Target: a lipoprotein from an unclassified Flavobacterium, possibly just one domain of it.

Target sequence: MLIIGCHYHRANMVIKNETNRQICYSTLAKNADNKYYEIAAGGKINSHNQDSPIVRGCSDSFKIDINSYSDKLIYIAFYNTEEQQYVFKNIDSMLNTGKLKLMKYSKKELDNMNWVITYSEK

Starting nanobody (VHH), numbered sequentially like the target: EVKLVESGGGLVQPGGSLRLSCAASGSISRLAFMGWYRQTPGKQRDLVADISRFGSTLYGDSVKGRFTISRDNTKNTVYLQMNSLKPEDTAVYYCYGVDRGVKEYWGQGTQVTVSS

Folding the sequences together gives this model.
């Protein structure tokens, strides 16, 4: 019998794009030095479509891991496709110039939302 | 449509170093993670290291502290620096990638042999 090793999995979080354009997102946490780091691979979401981030290993749930983050929050950064390669190093600058929208969530908030996040621009 | 091509394998003495390279053709930005697995005959492929698009890394326990993975997005290339090599590191090393659809891509493999 083959024992299957850890793989990459879709997280049990869904991000819906309710805009008329393609958006990109990143999933982040903060460390003790107040610096953002990536906790799962984000992606592009076409207009009126949805995506789930990709987590490493056998763990496929942010529900357990969120309690281990320094401030116990998950952050979702939303930005245009052109900004993908800079986001991690430039998050404060992009926030200050309006190139990035940053949302933050506690476990309780996500539980109440059934881990479904909706992005809109109304 | 991502193709992965490894280079840098070979024969090295215990305690030596090697640097593996993996060049990706096609859009490297479509890969959520890139990295290396290794395999000895008759065994499953084991994770050596991976790196996300933003530089987040993970290492297998047996290589932690000795191996370093890095990613150069301008060259569409991922590197594995292997230091303090042991006979137990002898294996075929495969470049690996996974895209946002969780589709896996594998290189052809490169032999690393650590022997006196």
């Amino acid at each position: 019998m083959l024992i299957i090793g850890c793989h990459y999995h879709r997280a049990n979080m869904v991000i819906k794009n309710e805009t008329n354009r393609q958006i990109c997102y990143s999933t982040l946490a903060k460390n003790a030095d107040n610096k953002y780091y990536e906790i799962a691979a984000g992606g592009k979401i076409n207009s009126h479509n949805q995506d789930s981030p990709i987590v490493r290993g056998c763990s496929d749930s942010f529900k357990i891991d969120i309690n281990s983050y320094s401030d116990k929050l998950i952050y979702i950064a939303f930005y245009n496709t052109e900004e993908q390669q800079y986001v991690f190093k430039n998050i404060d600058s992009m926030l200050n110039t309006g190139k990035l929208k940053l949302m933050k969530y506690s476990k309780k908030e996500l539980d109440n939302m059934n881990w479904v996040i909706t992005y809109s621009e109304k | 449509e991502v193709k992965l091509v490894e280079s840098g394998g070979g024969l090295v003495q215990p305690g030596g170093s090697l640097r593996l390279s993996c060049a990706a053709s096609g859009s490297i930005s479509r890969l959520a993670f890139m990295g290396w697995y290794r395999q000895t005959p008759g065994k499953q492929r084991d994770l050596v290291a991976d790196i996300s698009r933003f530089g987040s890394t993970l290492y297998g326990d047996s290589v932690k502290g000795r191996f370093t993975i890095s990613r150069d997005n301008t060259k569409n290339t991922v590197y594995l620096q292997m230091n303090s090599l042991k006979p137990e590191d002898t294996a075929v090393y495969y470049c690996y990638g996974v895209d946002r659809g969780v589709k896996e891509y594998w290189g052809q493999g490169t032999q690393v042999t650590v022997s006196s």

All structures and binding effects described here are computed predictions, not measurements.

## Mutant 1: S56->T

Binder S56, in CDR2, hydrogen-bonds to target R56 through both side chain and backbone. With S56->T, binding is predicted to worsen, and no reliable pose emerges. Threonine keeps the hydroxyl, so its extra methyl group may crowd the site or disfavor the local backbone shape.

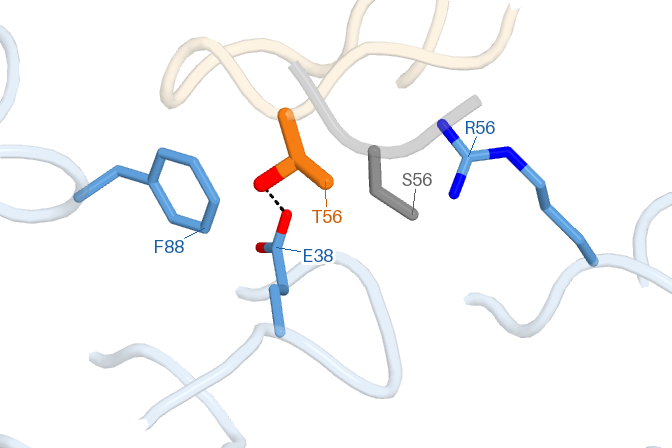
S56->T near target E38, R56 and F88, with the old side chain gray, the new one orange and target residues blue. These views use one predicted model apiece and draw its polar contacts as dashes; the text goes by what most predictions agree on, which may be fewer bonds.

## Mutant 2: D50->K/V98->S

Binder D50 (CDR2) forms a salt bridge with target R56 and a hydrogen bond with target Y8, against which binder V98 (CDR3) also rests. Relative to the starting design, the edits greatly weaken the predicted association. The binder's placement becomes uncertain. Lysine would bring a positive charge up to an arginine, and serine offers Y8 less nonpolar surface, so either could be responsible.

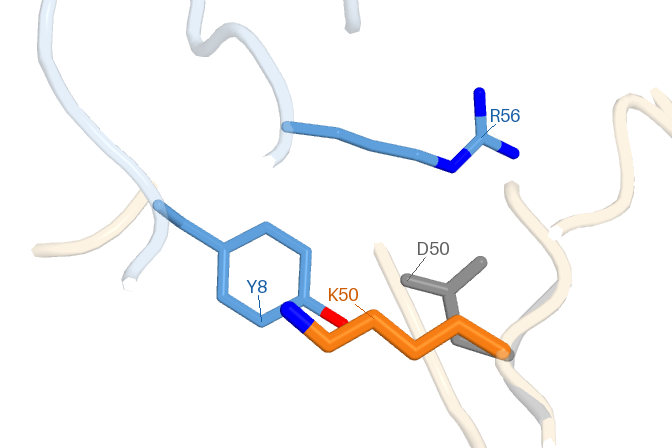
D50->K beside target Y8 and R56, with the mutant laid onto the earlier pose.

## Mutant 3: S52->N/R53->Y/S56->L

In CDR2, S52 hydrogen-bonds to target E38, R53 grazes target Q84, and S56 bonds to target R56. With these edits, the modelled complex seems far more loosely bound and has no dependable pose. Replacing both small serines with larger residues probably disrupts their hydrogen bonds, though the three effects cannot be separated.

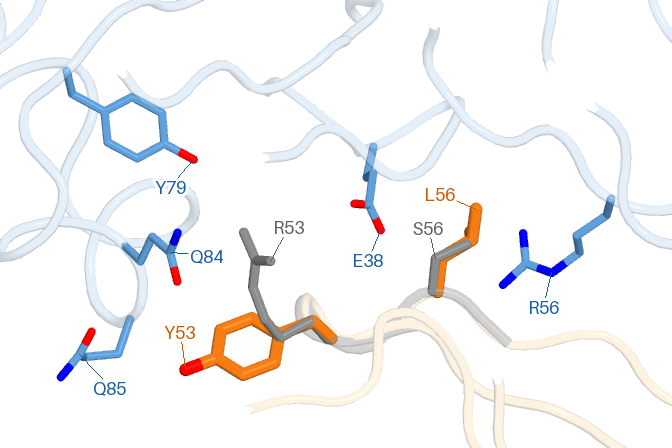
S56->L and R53->Y near target E38, R56 and Q84, overlaid on the earlier pose.

## Mutant 4: F33->I/S56->D/V98->G

Binder F33 (CDR1) lies against target Y8, A41, I54 and R56, while binder S56 bonds to target R56 and binder V98 touches Y8. The result is a large loss in predicted affinity, without a trustworthy pose. Removing the ring and the valine side chain likely strips packing from Y8, and the new aspartate may be repelled by target E38.

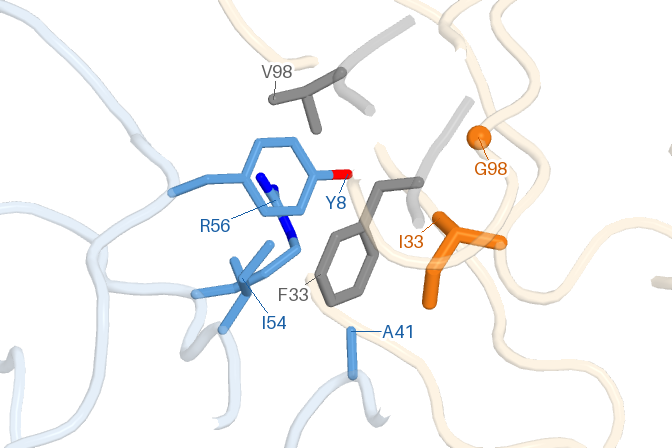
F33->I and V98->G among target Y8, A41, I54 and R56.

## Mutant 5: D50->E/S52->N/V98->Y

Binder D50 engages target Y8 and R56, binder S52 bonds to target E38, and binder V98 leans on Y8. Once these edits are made, the binder is expected to grip much more loosely. Its position is unresolved. Glutamate preserves the charge, but all three side chains grow, which may be more than this surface accommodates.

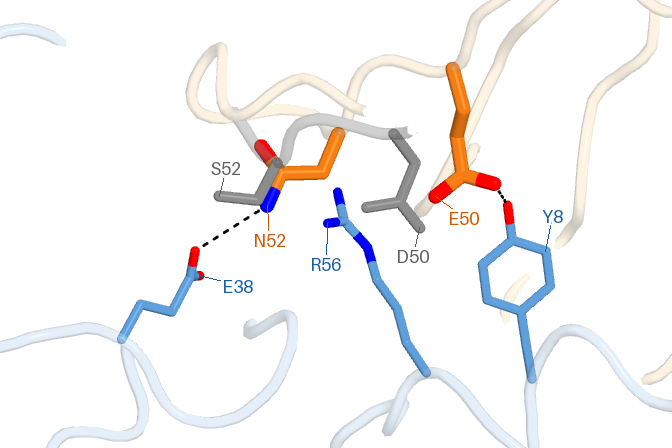
D50->E and S52->N near target Y8, E38 and R56.

## Mutant 6: T57->Q/L58->E/D99->I

In CDR2, L58 rests on target R56 and T57 brushes it, while D99 in CDR3 lightly touches target I54. Predicted binding worsens sharply, and no clear pose is found. Glutamate might seem a natural partner for arginine, but leucine's nonpolar contact may matter more. The other two edits could also contribute.

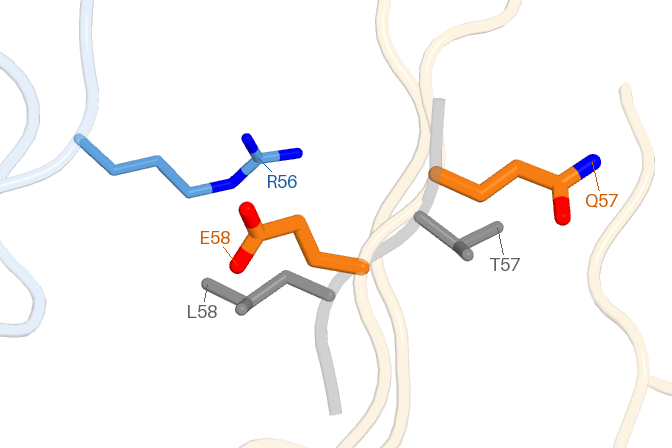
L58->E and T57->Q beside target R56.

## Mutant 7: A32->R

Binder A32, in CDR1, makes only faint contact with target A41 and I54. Relative to the starting design, A32->R strengthens the predicted association, and this mutant becomes the best design so far.

The arginine forms a salt bridge with target D51, hydrogen-bonds to the backbone of target G42, and lies along target G42, G43 and I54. Its length and charge probably let it use partners that alanine cannot reach. The pose also shifts: binder Q44 meets target I4, binder F54 meets target Y79, and binder R53 ends up near the similarly charged target K44.

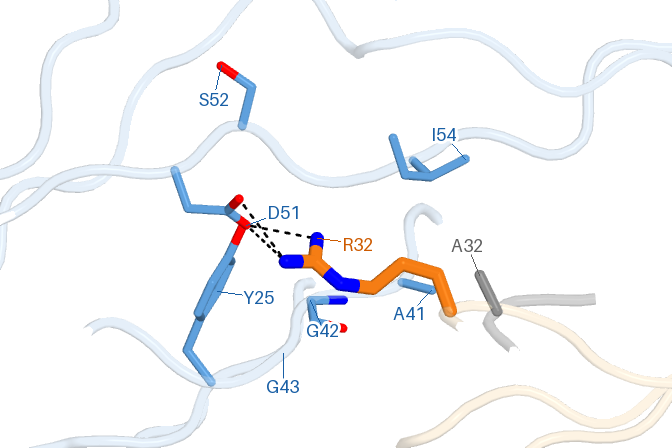
A32->R near target G42, G43, D51 and I54.

## Mutant 8: S52->K

Binder S52 hydrogen-bonds to target E38. With S52->K, the modelled complex seems far more loosely bound than the best design so far.

Lysine presses against target E38, A40 and A41 but forms no salt bridge. Binder S56 loses its backbone bond to target R56, binder L58 loses its contact there, and binder R71 loses a bond to target Q85. New hydrogen bonds from binder Y37 and Y96 apparently do not compensate. The long side chain likely wedges CDR2 out of place.

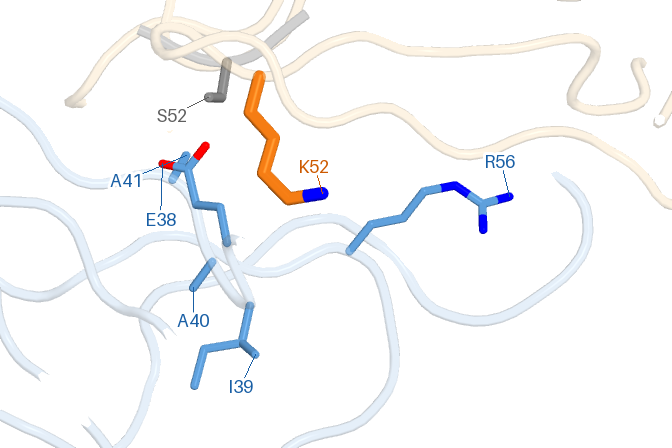
S52->K beside target E38, A40, A41 and R56.

## Mutant 9: S52->N

The same serine, bonded to target E38, is replaced by asparagine alone. The result is a large loss in computed affinity, with no reliable pose. Although asparagine can donate hydrogen bonds, the site seems to need serine's small size too. This edit may be enough to explain mutants 3 and 5.

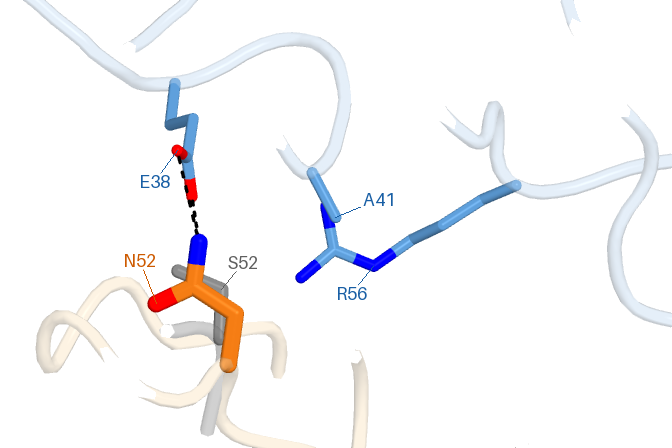
S52->N near target E38, A41 and R56.

## Mutant 10: D50->Y/S56->Y

Binder D50 bonds to target Y8 and R56, and in the best design so far binder S56 bonds to both target E38 and R56. With two tyrosines in their place, the binder is expected to grip far more loosely. It adopts a different pose, with binder Y50 against target T97 and binder Y56 making no consistent contact. The rings probably cannot fit the original polar network.

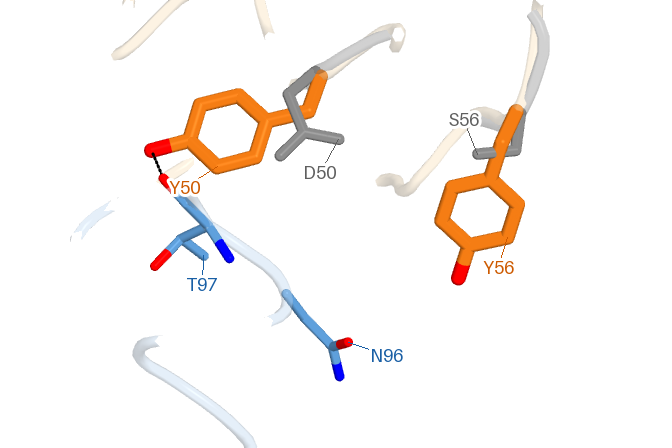
D50->Y and S56->Y near target N96 and T97, with the old binder laid onto the new pose.

## Mutant 11: R32->F/Y96->L/D99->E

Binder R32 bonds to target D51 and G42. In CDR3, Y96 sits against target Y8 and D99 skims target I54. Binding is predicted to worsen greatly, and the pose is uncertain. Phenylalanine cannot make arginine's polar bonds and leucine removes a ring beside Y8, but no single edit can be blamed.

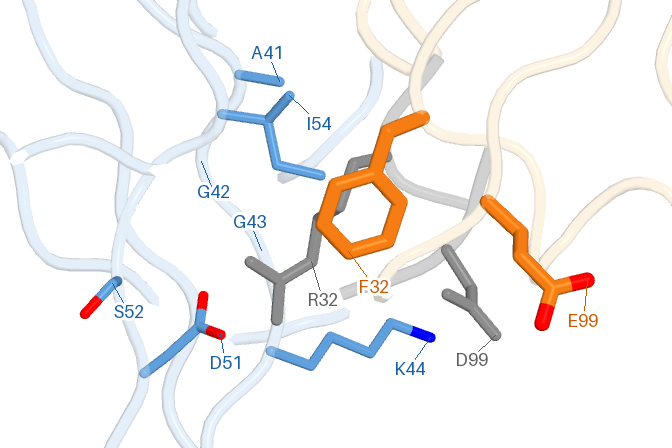
R32->F and D99->E near target G42, D51 and I54.

## Mutant 12: R53->D/F54->Y

Binder R53 lies against the positive target K44. Binder F54 nestles among target S26, L28, E38, Y79, V87 and F88. Relative to the best design so far, these edits greatly weaken the predicted association.

The aspartate only grazes target Q84 and does not pair with K44. The tyrosine moves to target G42, G43 and Q84, bonding to the G43 backbone, while binder S52 loses its bond to E38. A hydroxyl may be unwelcome in the largely nonpolar pocket, although the aspartate's part is not isolated.

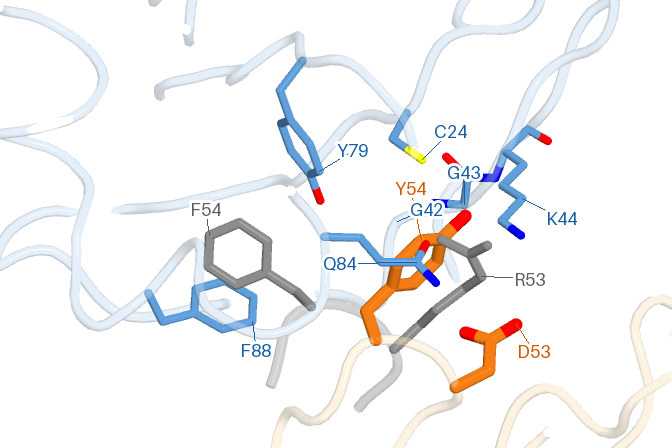
F54->Y and R53->D near target G43, K44, Q84 and F88.

## Mutant 13: R53->V/G101->E

Binder R53 sits close to target K44, and G101 in CDR3 just reaches target R10. With R53->V/G101->E, the modelled complex seems more tightly bound, and this is now the best design so far.

Valine lightly touches target G42, G43 and Q84, and the glutamate has no stable partner. Contacts from binder F54 to target Y79 and binder R71 to target Q85 disappear. Relief of repulsion from K44 is a plausible reason for the gain, though the glutamate may contribute.

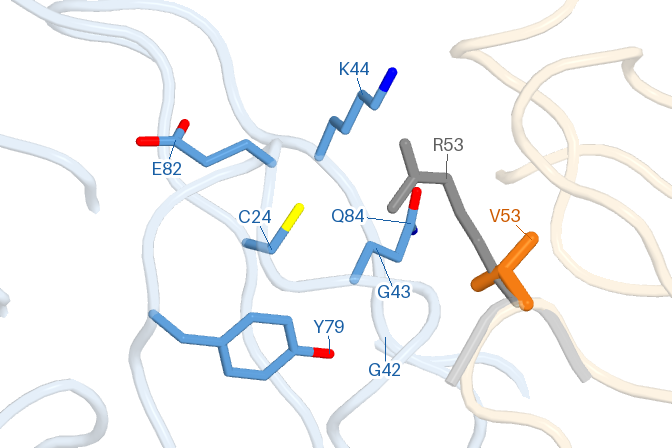
R53->V near target G42, G43, K44 and Q84.

## Mutant 14: V53->G

Binder V53 has only glancing contact with target G42, G43 and Q84. Predicted affinity is essentially unchanged, and the best design so far keeps its valine. Glycine still brushes Q84, and the missing side chain seems to have added little.

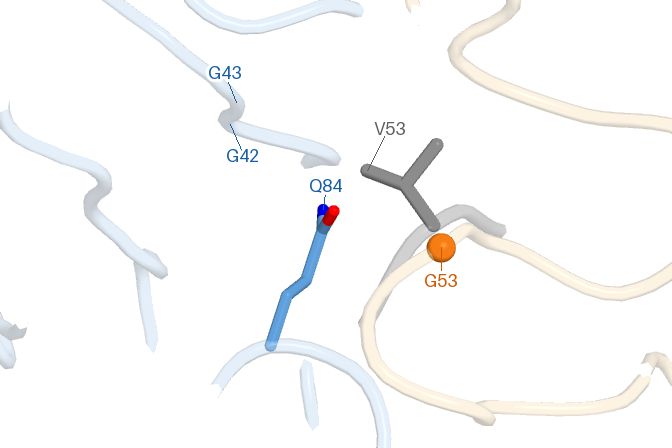
V53->G beside target G42, G43 and Q84.

## Mutant 15: F33->Y/V53->G

Binder F33 lies against target Y8, A41, I54 and R56, while V53 remains at the margin. Once these edits are made, the binder is expected to grip about as tightly as the best design so far, so they are not carried forward.

Tyrosine keeps the ring's contacts and adds hydrogen bonds to the backbones of target A41 and I54. Binder S29 also meets target K44. Since V53->G is neutral alone, the tyrosine appears neutral too, perhaps because its bonds only repay the cost of taking a hydroxyl out of water.

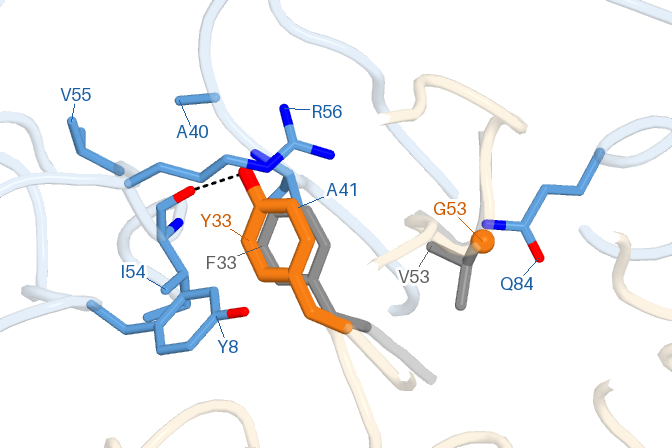
F33->Y and V53->G near target Y8, A41, I54 and Q84.

## Mutant 16: I28->T/V53->G/R100->N

Binder I28 (CDR1) has no consistent target contact, and V53 has very little. R100 (CDR3) now only grazes target R10, K44, D51 and I54. Predicted binding improves, and all three edits are kept.

The asparagine hydrogen-bonds to target D51, the threonine stays clear of the target, and the glycine brushes Q84. Binder S29 meets target K44, and framework residue N73 touches target Q84 and forms a backbone hydrogen bond with Q85. Trading a loosely placed positive charge near R10 and K44 for a defined bond is the likeliest explanation, but R100->N is not tested alone.

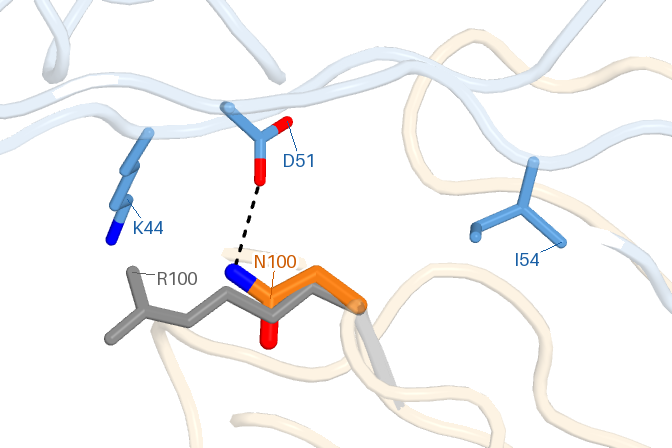
R100->N near target K44, D51 and I54.

## The resulting design

Mutant 16 is the best overall, with a confidently modelled interface and much stronger predicted binding than the start. It carries I28->T/A32->R/R53->G/R100->N/G101->E.

Final sequence: EVKLVESGGGLVQPGGSLRLSCAASGSTSRLRFMGWYRQTPGKQRDLVADISGFGSTLYGDSVKGRFTISRDNTKNTVYLQMNSLKPEDTAVYYCYGVDNEVKEYWGQGTQVTVSS

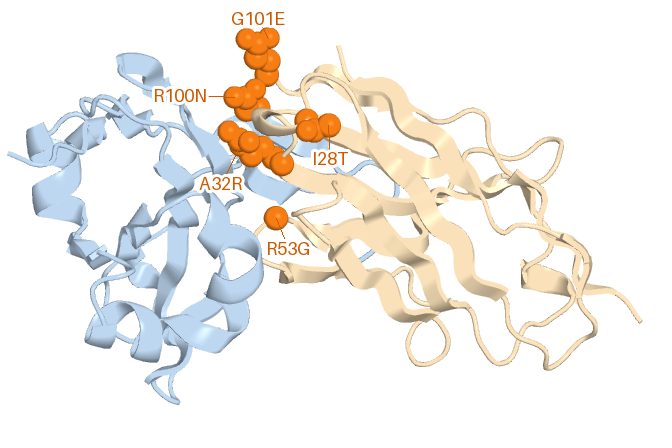
The whole final complex, with the target pale blue, the binder pale orange and side chains that differ from the start as orange spheres.

## What the predictions favor

Around target Y8 and R56, the predictions favor an aromatic ring at binder position 33 (F or Y), aspartate at 50, and packing from binder L58, Y96, V98 and V102. Support for these comes mostly from contacts and combined edits. Target E38 and R56 suit small serines at binder positions 52 and 56, where even asparagine at 52 or threonine at 56 lowers predicted affinity.

Binder F54 fills the nonpolar pocket lined by target L28, V87, F88 and I91. Arginine at binder position 32 reaches target D51 and the G42 backbone, and is the only edit shown to improve predicted binding by itself. Asparagine at 100 gives D51 a second partner, while position 53 accepts valine or glycine.

The predictions argue against enlarging the serines, thinning the packing around target Y8, and leaving poorly paired positive charges near target K44 and R10. A hydroxyl on binder F54 is probably best avoided too.